# Pairing a minibinder with a strand of an SCP domain

A phenylalanine in a loop, with a histidine close by, is the landmark of this site on an SCP domain-containing protein from Sphaerotilaceae. Its aromatic ring lies near a strand whose backbone is open to hydrogen bonding, and an 85-residue minibinder is modelled against both. Nothing here comes from experiment: all structures and effects on binding are computational predictions.

Target sequence: MKSIEPTTRPAIRLRPAMIRICNKHLSLPAIATALLAALLTGCGGGGADENVAATSPASPGSTVAPAQTASVIVASERCGIDSYQEAMLAEINRRRASAQTCGSRGSFPATTALTWNSQLLAAAAGHAKDMVAKNFFSHTGSSGSSVADRVSAAGYAWSTVAENIAAGQPSITRVVDAWMSSDGHCANLMNATVRDVAVACVVNTANQSNYWVMNLAKTR

Starting binder sequence: MKELEITIEDLKKVISNIMNQDVSDKKLEVEYEEDDENVYLKVEMEDDDGEIDPDLIFFFEIDKETGEIKKWFLMDSKLISKDDE

Co-folded model of the target and the binder:
């Protein structure tokens, strides 16, 4: 029976090489799992989240205190998200406080809370701005810099450094969920050696997407 | 009702536009799933060393009737340790 597929809907056709790769590579559940992380946008799906019209309450904590000091993050480096450092650090540390399975990278026990670091923030923000300004997506900077180069240039004397990058996720929860759903990103976030973290977020207005850079590190 | 066809070359054009980087010579691996309304693609791409990078991942949600990309996401990871050097 060499009849065509009995489909009543538009279908996507992939080249034979891709079909062979798909049949061998991963089952459909792997796609569903990763997409669920990305698609579990929940109520926060609206980019900076419409509740983040928080730009009007532009100074809840406000003009009074850029209190978290080392983490006085200009709006353009946090995608305009209010309470950014506190919320991001809490999300990261909540995940680290429980055991996690990072797929093929194995199981990671609960580990120590990370500390926000202003030098890592400078490195992360610089790279996010670079990717947006030069419209690219890579761990390699437009001038050829590695994450290690950028962290060193920010004055952080590292012994271990890790970087997770992402683009398109509309909120803190969604980007952390996406990273946790990927084996290598999950392993970086759960790494028991790192002590310090920062995450920057820069909006690329050309494609209306948030560009995220997470740097995790341990000093010498 | 016509079949919606997306080729590897179509995906490379989309990826090249998102990344502002010519990826026409890169190998892709694609997995897909669909429901009644959408096609969902997970795309992995070869790195500079010529190996598929399992941490460089593109996701697309595509409307089955229009072929419109409704959402896209991408991510990548890196780890460097001096203890390994």
């Amino acid at each position: 029976m060499k009849s065509i597929e009995p489909t009543t809907r538009p279908a996507i056709r992939l080249r034979p090489a891709m079909i062979r790769i798909c049949n061998k590579h991963l089952s459909l559940p792997a796609i569903a799992t990763a997409l669920l992380a990305a698609l579990l946008t929940g109520c926060g799906g609206g980019g900076a989240d419409e509740n983040v019209a928080a730009t009007s309450p532009a100074s809840p904590g406000s003009t009074v205190a850029p209190a978290q000091t080392a983490s006085v993050i200009v709006a353009s480096e946090r995608c305009g998200i209010d309470s950014y450092q506190e919320a991001m650090l809490a999300e990261i540390n909540r995940r680290r406080a429980s055991a996690q399975t990072c797929g093929s990278r194995g199981s990671f026990p609960a580990t120590t809370a990370l500390t926000w670091n202003s030098q890592l923030l400078a490195a992360a923000a610089g790279h996010a701005k670079d990717m947006v300004a030069k419209n690219f997506f890579s761990h390699t900077g437009s001038s050829g810099s590695s994450v290690a180069d950028r962290v060193s240039a920010a004055g952080y004397a590292w012994s271990t450094v890790a970087e997770n990058i992402a683009a398109g996720q509309p909120s803190i929860t969604r980007v952390v969920d996406a990273w946790m759903s990927s084996d290598g990103h999950c392993a970086n976030l759960m790494n028991a050696t790192v002590r310090d973290v920062a995450v920057a977020c820069v909006v690329n207005t050309a494609n209306q997407s948030n560009y995220w850079v997470m740097n995790l590190a341990k000093t010498r | 009702m016509k079949e919606l066809e997306i080729t590897i070359e179509d995906l490379k054009k989309v990826i090249s536009n998102i990344m502002n980087q010519d990826v026409s010579d890169k190998k892709l691996e694609v997995e897909y799933e669909e429901d009644d309304e959408n096609v969902y693609l997970k795309v992995e791409m070869e790195d500079d060393d010529g190996e598929i990078d399992p941490d460089l991942i593109f996701f697309f949600e595509i409307d089955k009737e229009t072929g419109e990309i409704k959402k896209w996401f991408l991510m990548d990871s890196k780890l460097i340790s001096k203890d390994d050097e």

In the starting model, the binder's fourth strand runs antiparallel to the target. Binder residues Leu74, Asp76, Lys78, Ile80 and Lys82 form backbone hydrogen bonds with target residues Ala167, Ile165, Glu163, Val161 and Ser159, respectively. The landmark ring, Phe137, is met by the binder's Met19, Leu56, Leu74 and Asp76. Each candidate below carries one or more replacements in the binder and is compared with the best design so far.

## 1. K78Q+L79Y

Together, K78Q+L79Y are predicted to be beneficial. Both positions lie in the binder's fourth strand. Gln78 does what the lysine did, resting against the target's His139 and making backbone hydrogen bonds to Glu163 and Asn188, but without a positive charge. At position 79, leucine lay against the target's Ala162, whereas tyrosine lies against Thr160 in a shifted pose.

A broad ring may cover the target strand better, or a neutral amide may suit the surroundings of His139. Because the replacements arrive together, neither can take the credit. Both are carried forward.

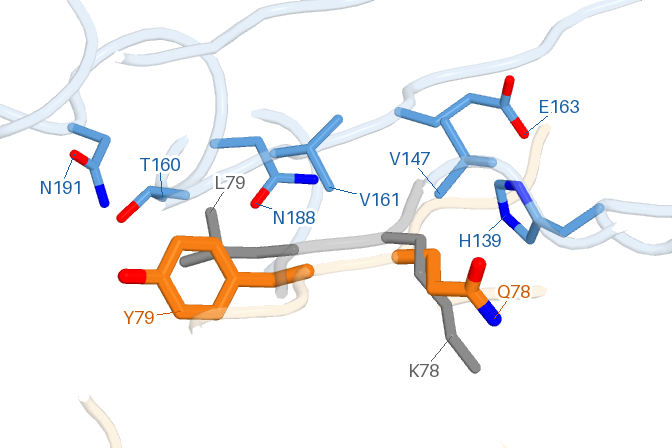
K78Q+L79Y, with old side chains in gray, new ones in orange and target residues, including His139, Thr160, Glu163 and Asn188, in blue. Here and below, any dashes link polar atoms that lie close in one sampled model; only those that persist from model to model count as bonds in the text.

## 2. E34R

The prediction for E34R is neutral. Glu34, in the binder's first strand, has no lasting contact with the target, and arginine only grazes the target's Ile12 as the pose shifts. Reversing a charge probably matters little when neither side chain has a charged partner across the interface. Glutamate stays.

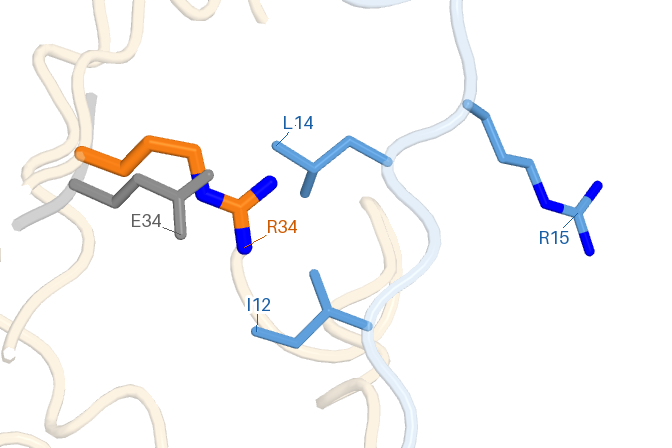
E34R shown with target residues Ile12, Leu14 and Arg15.

## 3. E3H+L41F

Combining E3H+L41F is also predicted to be neutral. In the best design so far, neither the binder's loop residue Glu3 nor Leu41 in its second strand holds a steady contact. His3 now rests on the target's Cys22, and Phe41 brushes Ile21. These contacts with a loop near the target's amino terminus bring no net advantage, and neither replacement is kept.

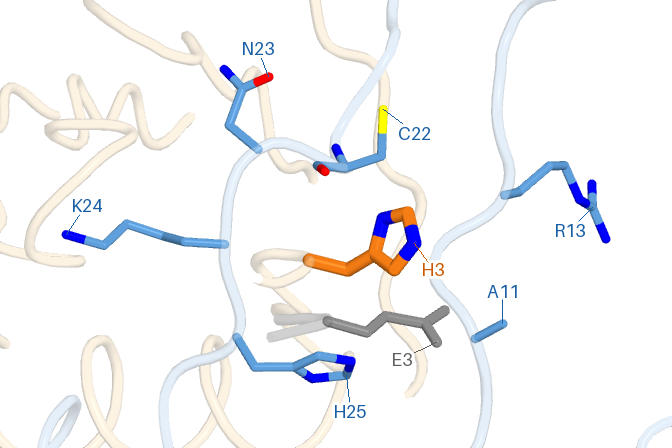
E3H shown with target residues including Arg13, Cys22, Asn23 and His25.

## 4. L56V

L56V is predicted to be deleterious. Leu56 extends from a binder loop to the target's Phe137, placing a hydrocarbon surface against the aromatic ring. Valine, shorter by one carbon and branched closer to the backbone, makes no steady contact with the target.

As the pose shifts, binder Asp76 gains a hydrogen bond to His139, while binder Met75 loses touch with Ser182. The likely lesson is that being nonpolar is insufficient at position 56: the side chain must also reach the ring. Leucine is retained.

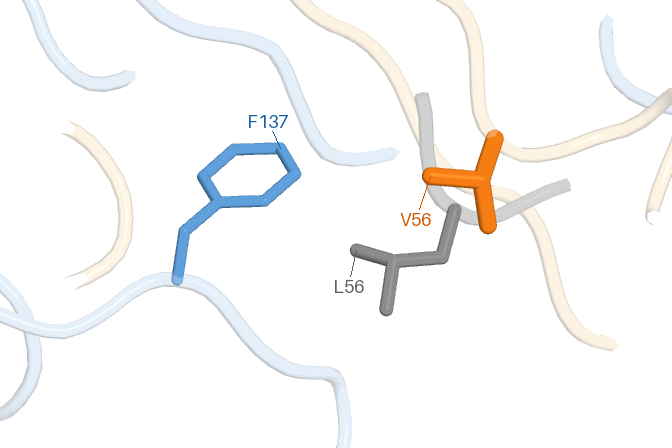
L56V shown with the target's Phe137.

## 5. L56E

At the same position, L56E likewise has a deleterious predicted effect. Glutamate is longer than valine, yet it too fails to hold the contact with the target's Phe137. Its carboxylate prefers water and is a poor partner for the face of an aromatic ring. The binder's Met75 also slips away from target residues Ala166 and Ser182.

Taken together, the two variants suggest that position 56 needs both reach and hydrophobicity. Leu56 remains in place.

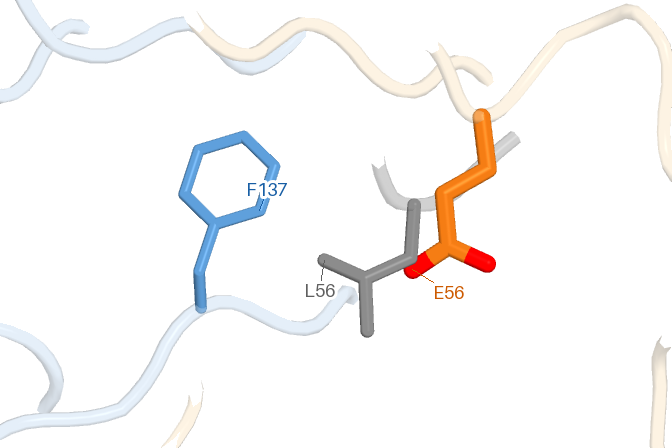
L56E shown with the target's Phe137.

## 6. L74R

For L74R, the predicted effect is strongly deleterious. Leu74 has a double role in the binder's fourth strand: its side chain lies against the target's Phe137 and Ala167, and its backbone pairs with that of Ala167. With arginine, the complex cannot be modelled reliably, so no new contacts can be described.

A plausible explanation is that a long, charged side chain fits badly between an aromatic ring and a methyl group, and that accommodating it disturbs the strand pairing. The replacement is discarded.

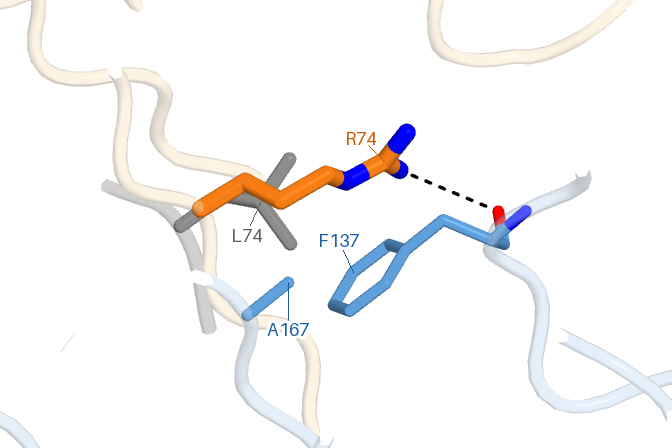
L74R shown with target residues Phe137 and Ala167.

## 7. F59Y

Adding a hydroxyl group through F59Y is predicted to be neutral. Phe59, in the binder's third strand, has no steady target contact in the best design so far, and tyrosine only just reaches the target's Ser181. In the shifted pose, binder Leu4 gains contact with Ile21, while binder Met75 loses it with Ser182. The hydroxyl appears to find no useful partner, and phenylalanine stays.

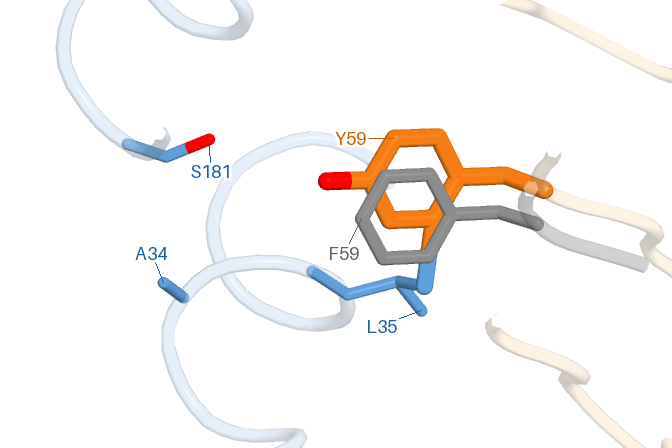
F59Y shown with target residues Ala34, Leu35 and Ser181.

## 8. Q78G

Q78G comes out as deleterious in the prediction. Glycine preserves the backbone hydrogen bonds from this strand position to the target's Glu163 and Asn188, and adds one to His139. What disappears is the side chain that rested against His139. Elsewhere, a new salt bridge between binder Glu5 and target Arg15 is not enough to compensate.

Lysine and glutamine both cover the histidine, so losing that cover may be the cost. Glycine also makes a strand more flexible, which could weaken the pairing. Gln78 is kept.

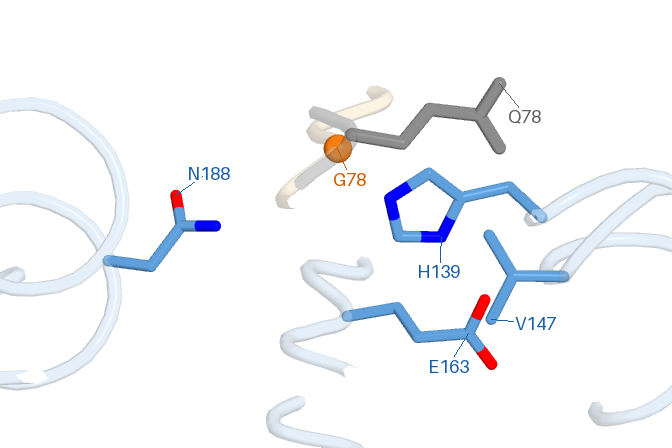
Q78G shown with target residues His139, Val147, Glu163 and Asn188.

## 9. F73S

The replacement F73S is predicted to be beneficial. Phe73, in the binder's fourth strand, lies against the target's Gly168 and Gln169, and the much smaller serine keeps both contacts. The pose shifts, and the backbone of neighbouring binder residue Leu74 gains a hydrogen bond to Gln169.

This target loop offers little nonpolar side-chain surface for a large ring. Serine may let the chains settle closer, extending the hydrogen bonding beyond the paired strands. The candidate becomes the best design so far.

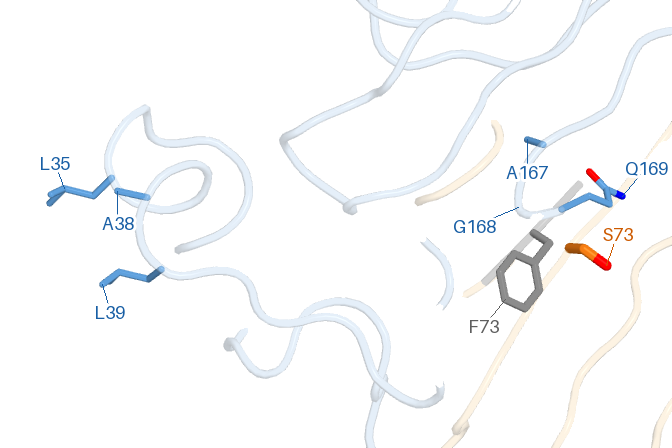
F73S shown with target residues including Ala167, Gly168 and Gln169.

## 10. I8M

With I8M, the predicted result is neutral. Ile8, in the binder's first helix, contacts the target's Leu14; methionine instead skims Ala17 in an altered pose. Trading one nonpolar contact for a fainter one at no apparent cost suggests that this region contributes little. Isoleucine is retained.

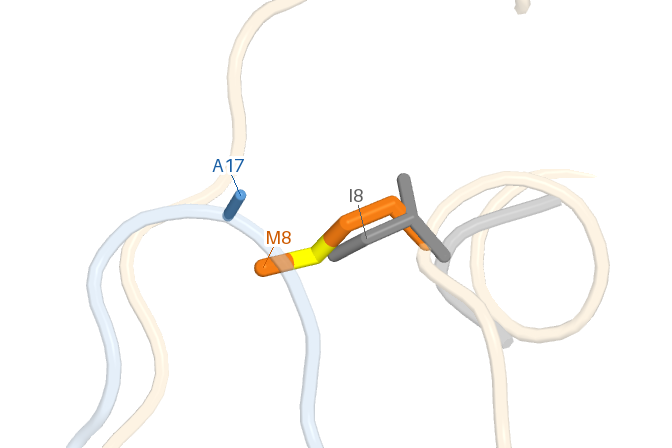
I8M shown with the target's Ala17, the old binder laid onto the new pose.

## 11. K71R+Y79F

The pair K71R+Y79F is predicted to be neutral as well. Both sit in the binder's fourth strand, where neither lysine nor arginine at position 71 engages the target steadily. Phe79 lies against the target's Thr160 just as tyrosine does, while binder Tyr32 loses its contact with Ile12.

The result is consistent with the ring, rather than its hydroxyl, supplying the contact at position 79, although that replacement is not tested alone. Neither is carried forward.

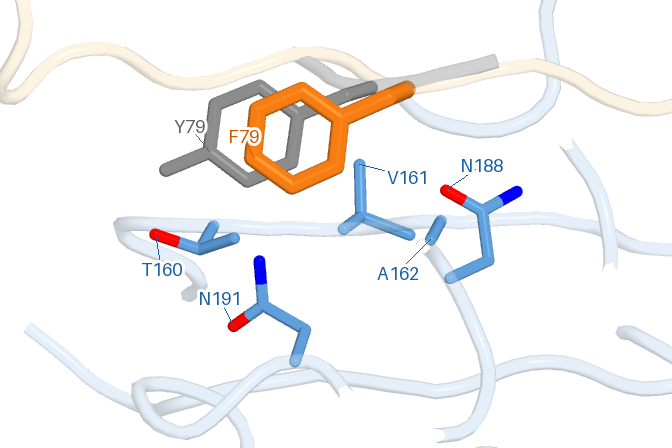
Y79F shown with target residues including Thr160, Val161 and Ala162.

## 12. E5F

E5F leaves predicted binding about the same, a neutral outcome. The binder's loop residue Glu5 has only a glancing contact with the target's Ala17. Phenylalanine settles against Arg13, while binder Tyr32 parts from Ile12. An aromatic ring can pair well with arginine, but here the exchange yields no net gain, and glutamate stays.

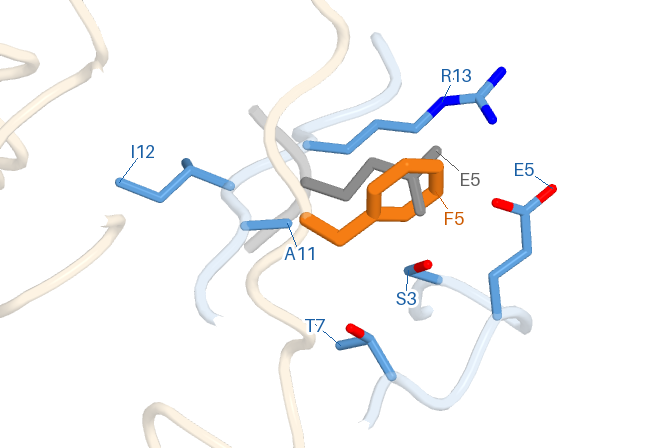
E5F shown with target residues including Ala11, Ile12 and Arg13, the old binder laid onto the new pose.

## 13. E33D

Shortening an acidic side chain with E33D is predicted to be neutral. In the binder's first strand, Glu33 touches the target's Pro6, whereas aspartate touches Leu28 and Ala32. Binder Ile6 also gains contact with Leu14, and binder Tyr40 and Phe59 with Leu35, while Tyr32 leaves Ile12.

So much rearrangement with so little effect suggests that the target's amino-terminal region has no single preferred position against the binder. The replacement is not kept.

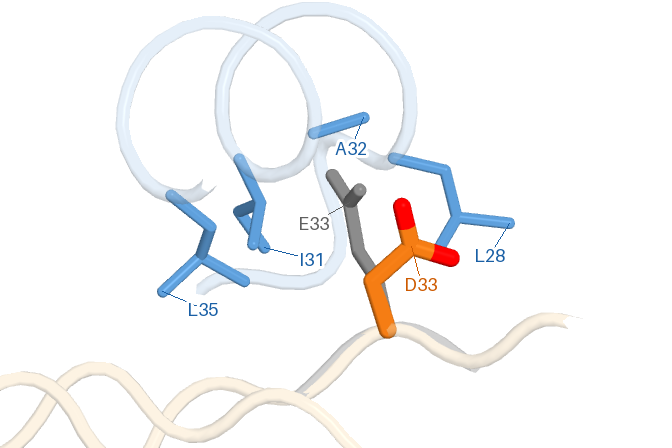
E33D shown with target residues Leu28, Ile31, Ala32 and Leu35, the old binder laid onto the new pose.

## 14. I18L

A beneficial effect is predicted for I18L. Ile18, in the binder's first helix, lightly touches the target's Asn135, Phe136 and Phe137. Leucine is just as tentative, brushing only the two phenylalanines, and binder Tyr32 loses Ile12 as the pose shifts.

These contacts do not explain the gain. Leucine generally suits a helix better than isoleucine and might steady this one beside the aromatic loop, but that is conjecture. Leu18 is carried forward.

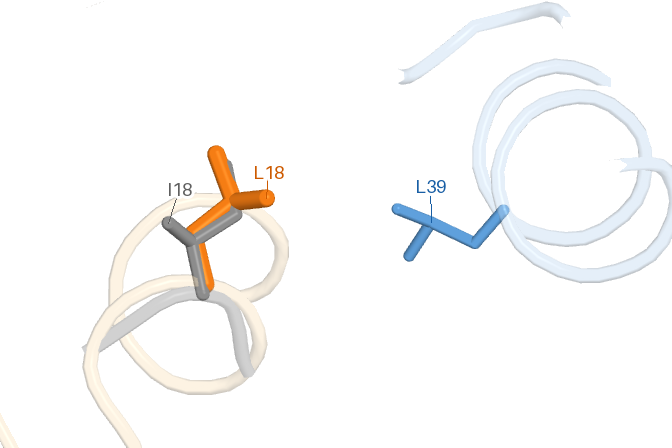
I18L shown with the target's Leu39, the old binder laid onto the new pose.

## 15. E9Q

E9Q is predicted to be neutral. Neither glutamate nor glutamine at this position in the binder's first helix makes a lasting contact with the target. Although the pose shifts, the charge seems to have little bearing on the interface, and Glu9 stays.

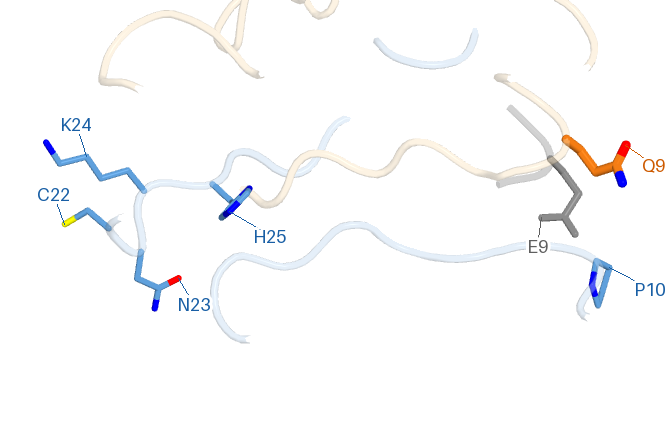
E9Q shown with target residues including Pro10, Cys22, Asn23 and His25.

## The final design and what the target favors

The best design overall is candidate 14, which carries I18L+F73S+K78Q+L79Y. Its interface is modelled with confidence, and it is predicted to be a large improvement on the starting binder.

Final binder sequence: MKELEITIEDLKKVISNLMNQDVSDKKLEVEYEEDDENVYLKVEMEDDDGEIDPDLIFFFEIDKETGEIKKWSLMDSQYISKDDE

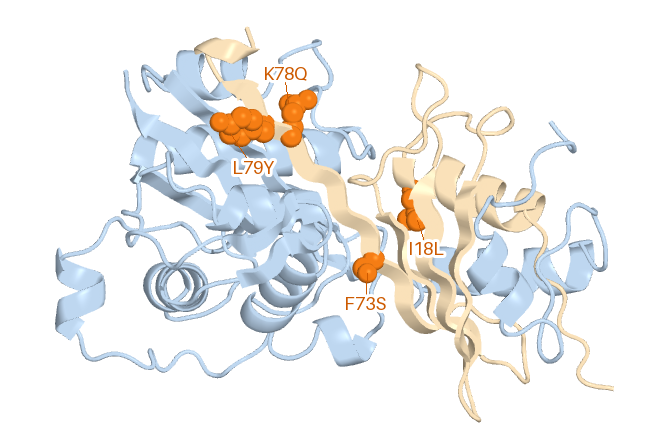
The whole final complex, with the target in pale blue, the binder in pale orange and side chains that differ from the start as orange spheres.

The predictions favor a binder strand paired with the target from Ser159 to Ala167, backed by nonpolar contact with Phe137. Leucine suits binder positions 56 and 74, which both meet that ring. Along the strand, the preferred combination is a small serine at 73, glutamine at 78 against the target's His139, and an aromatic ring at 79 against Thr160. Leucine is favored over isoleucine at binder position 18, for reasons that remain unclear.

Other contacts appear in the final model but are never tested by replacement. Binder Met75 lies among the target's Ala166, Trp179 and His185, binder Ile80 and Lys82 rest on Trp158, and binder Asp55 forms a salt bridge with Arg105.

The changes to avoid are arginine at binder position 74, a shorter or acidic side chain at 56, and glycine at 78. New contacts with the target's amino-terminal region come and go without a clear predicted benefit, so the paired strand and the surface around Phe137 are the parts to protect.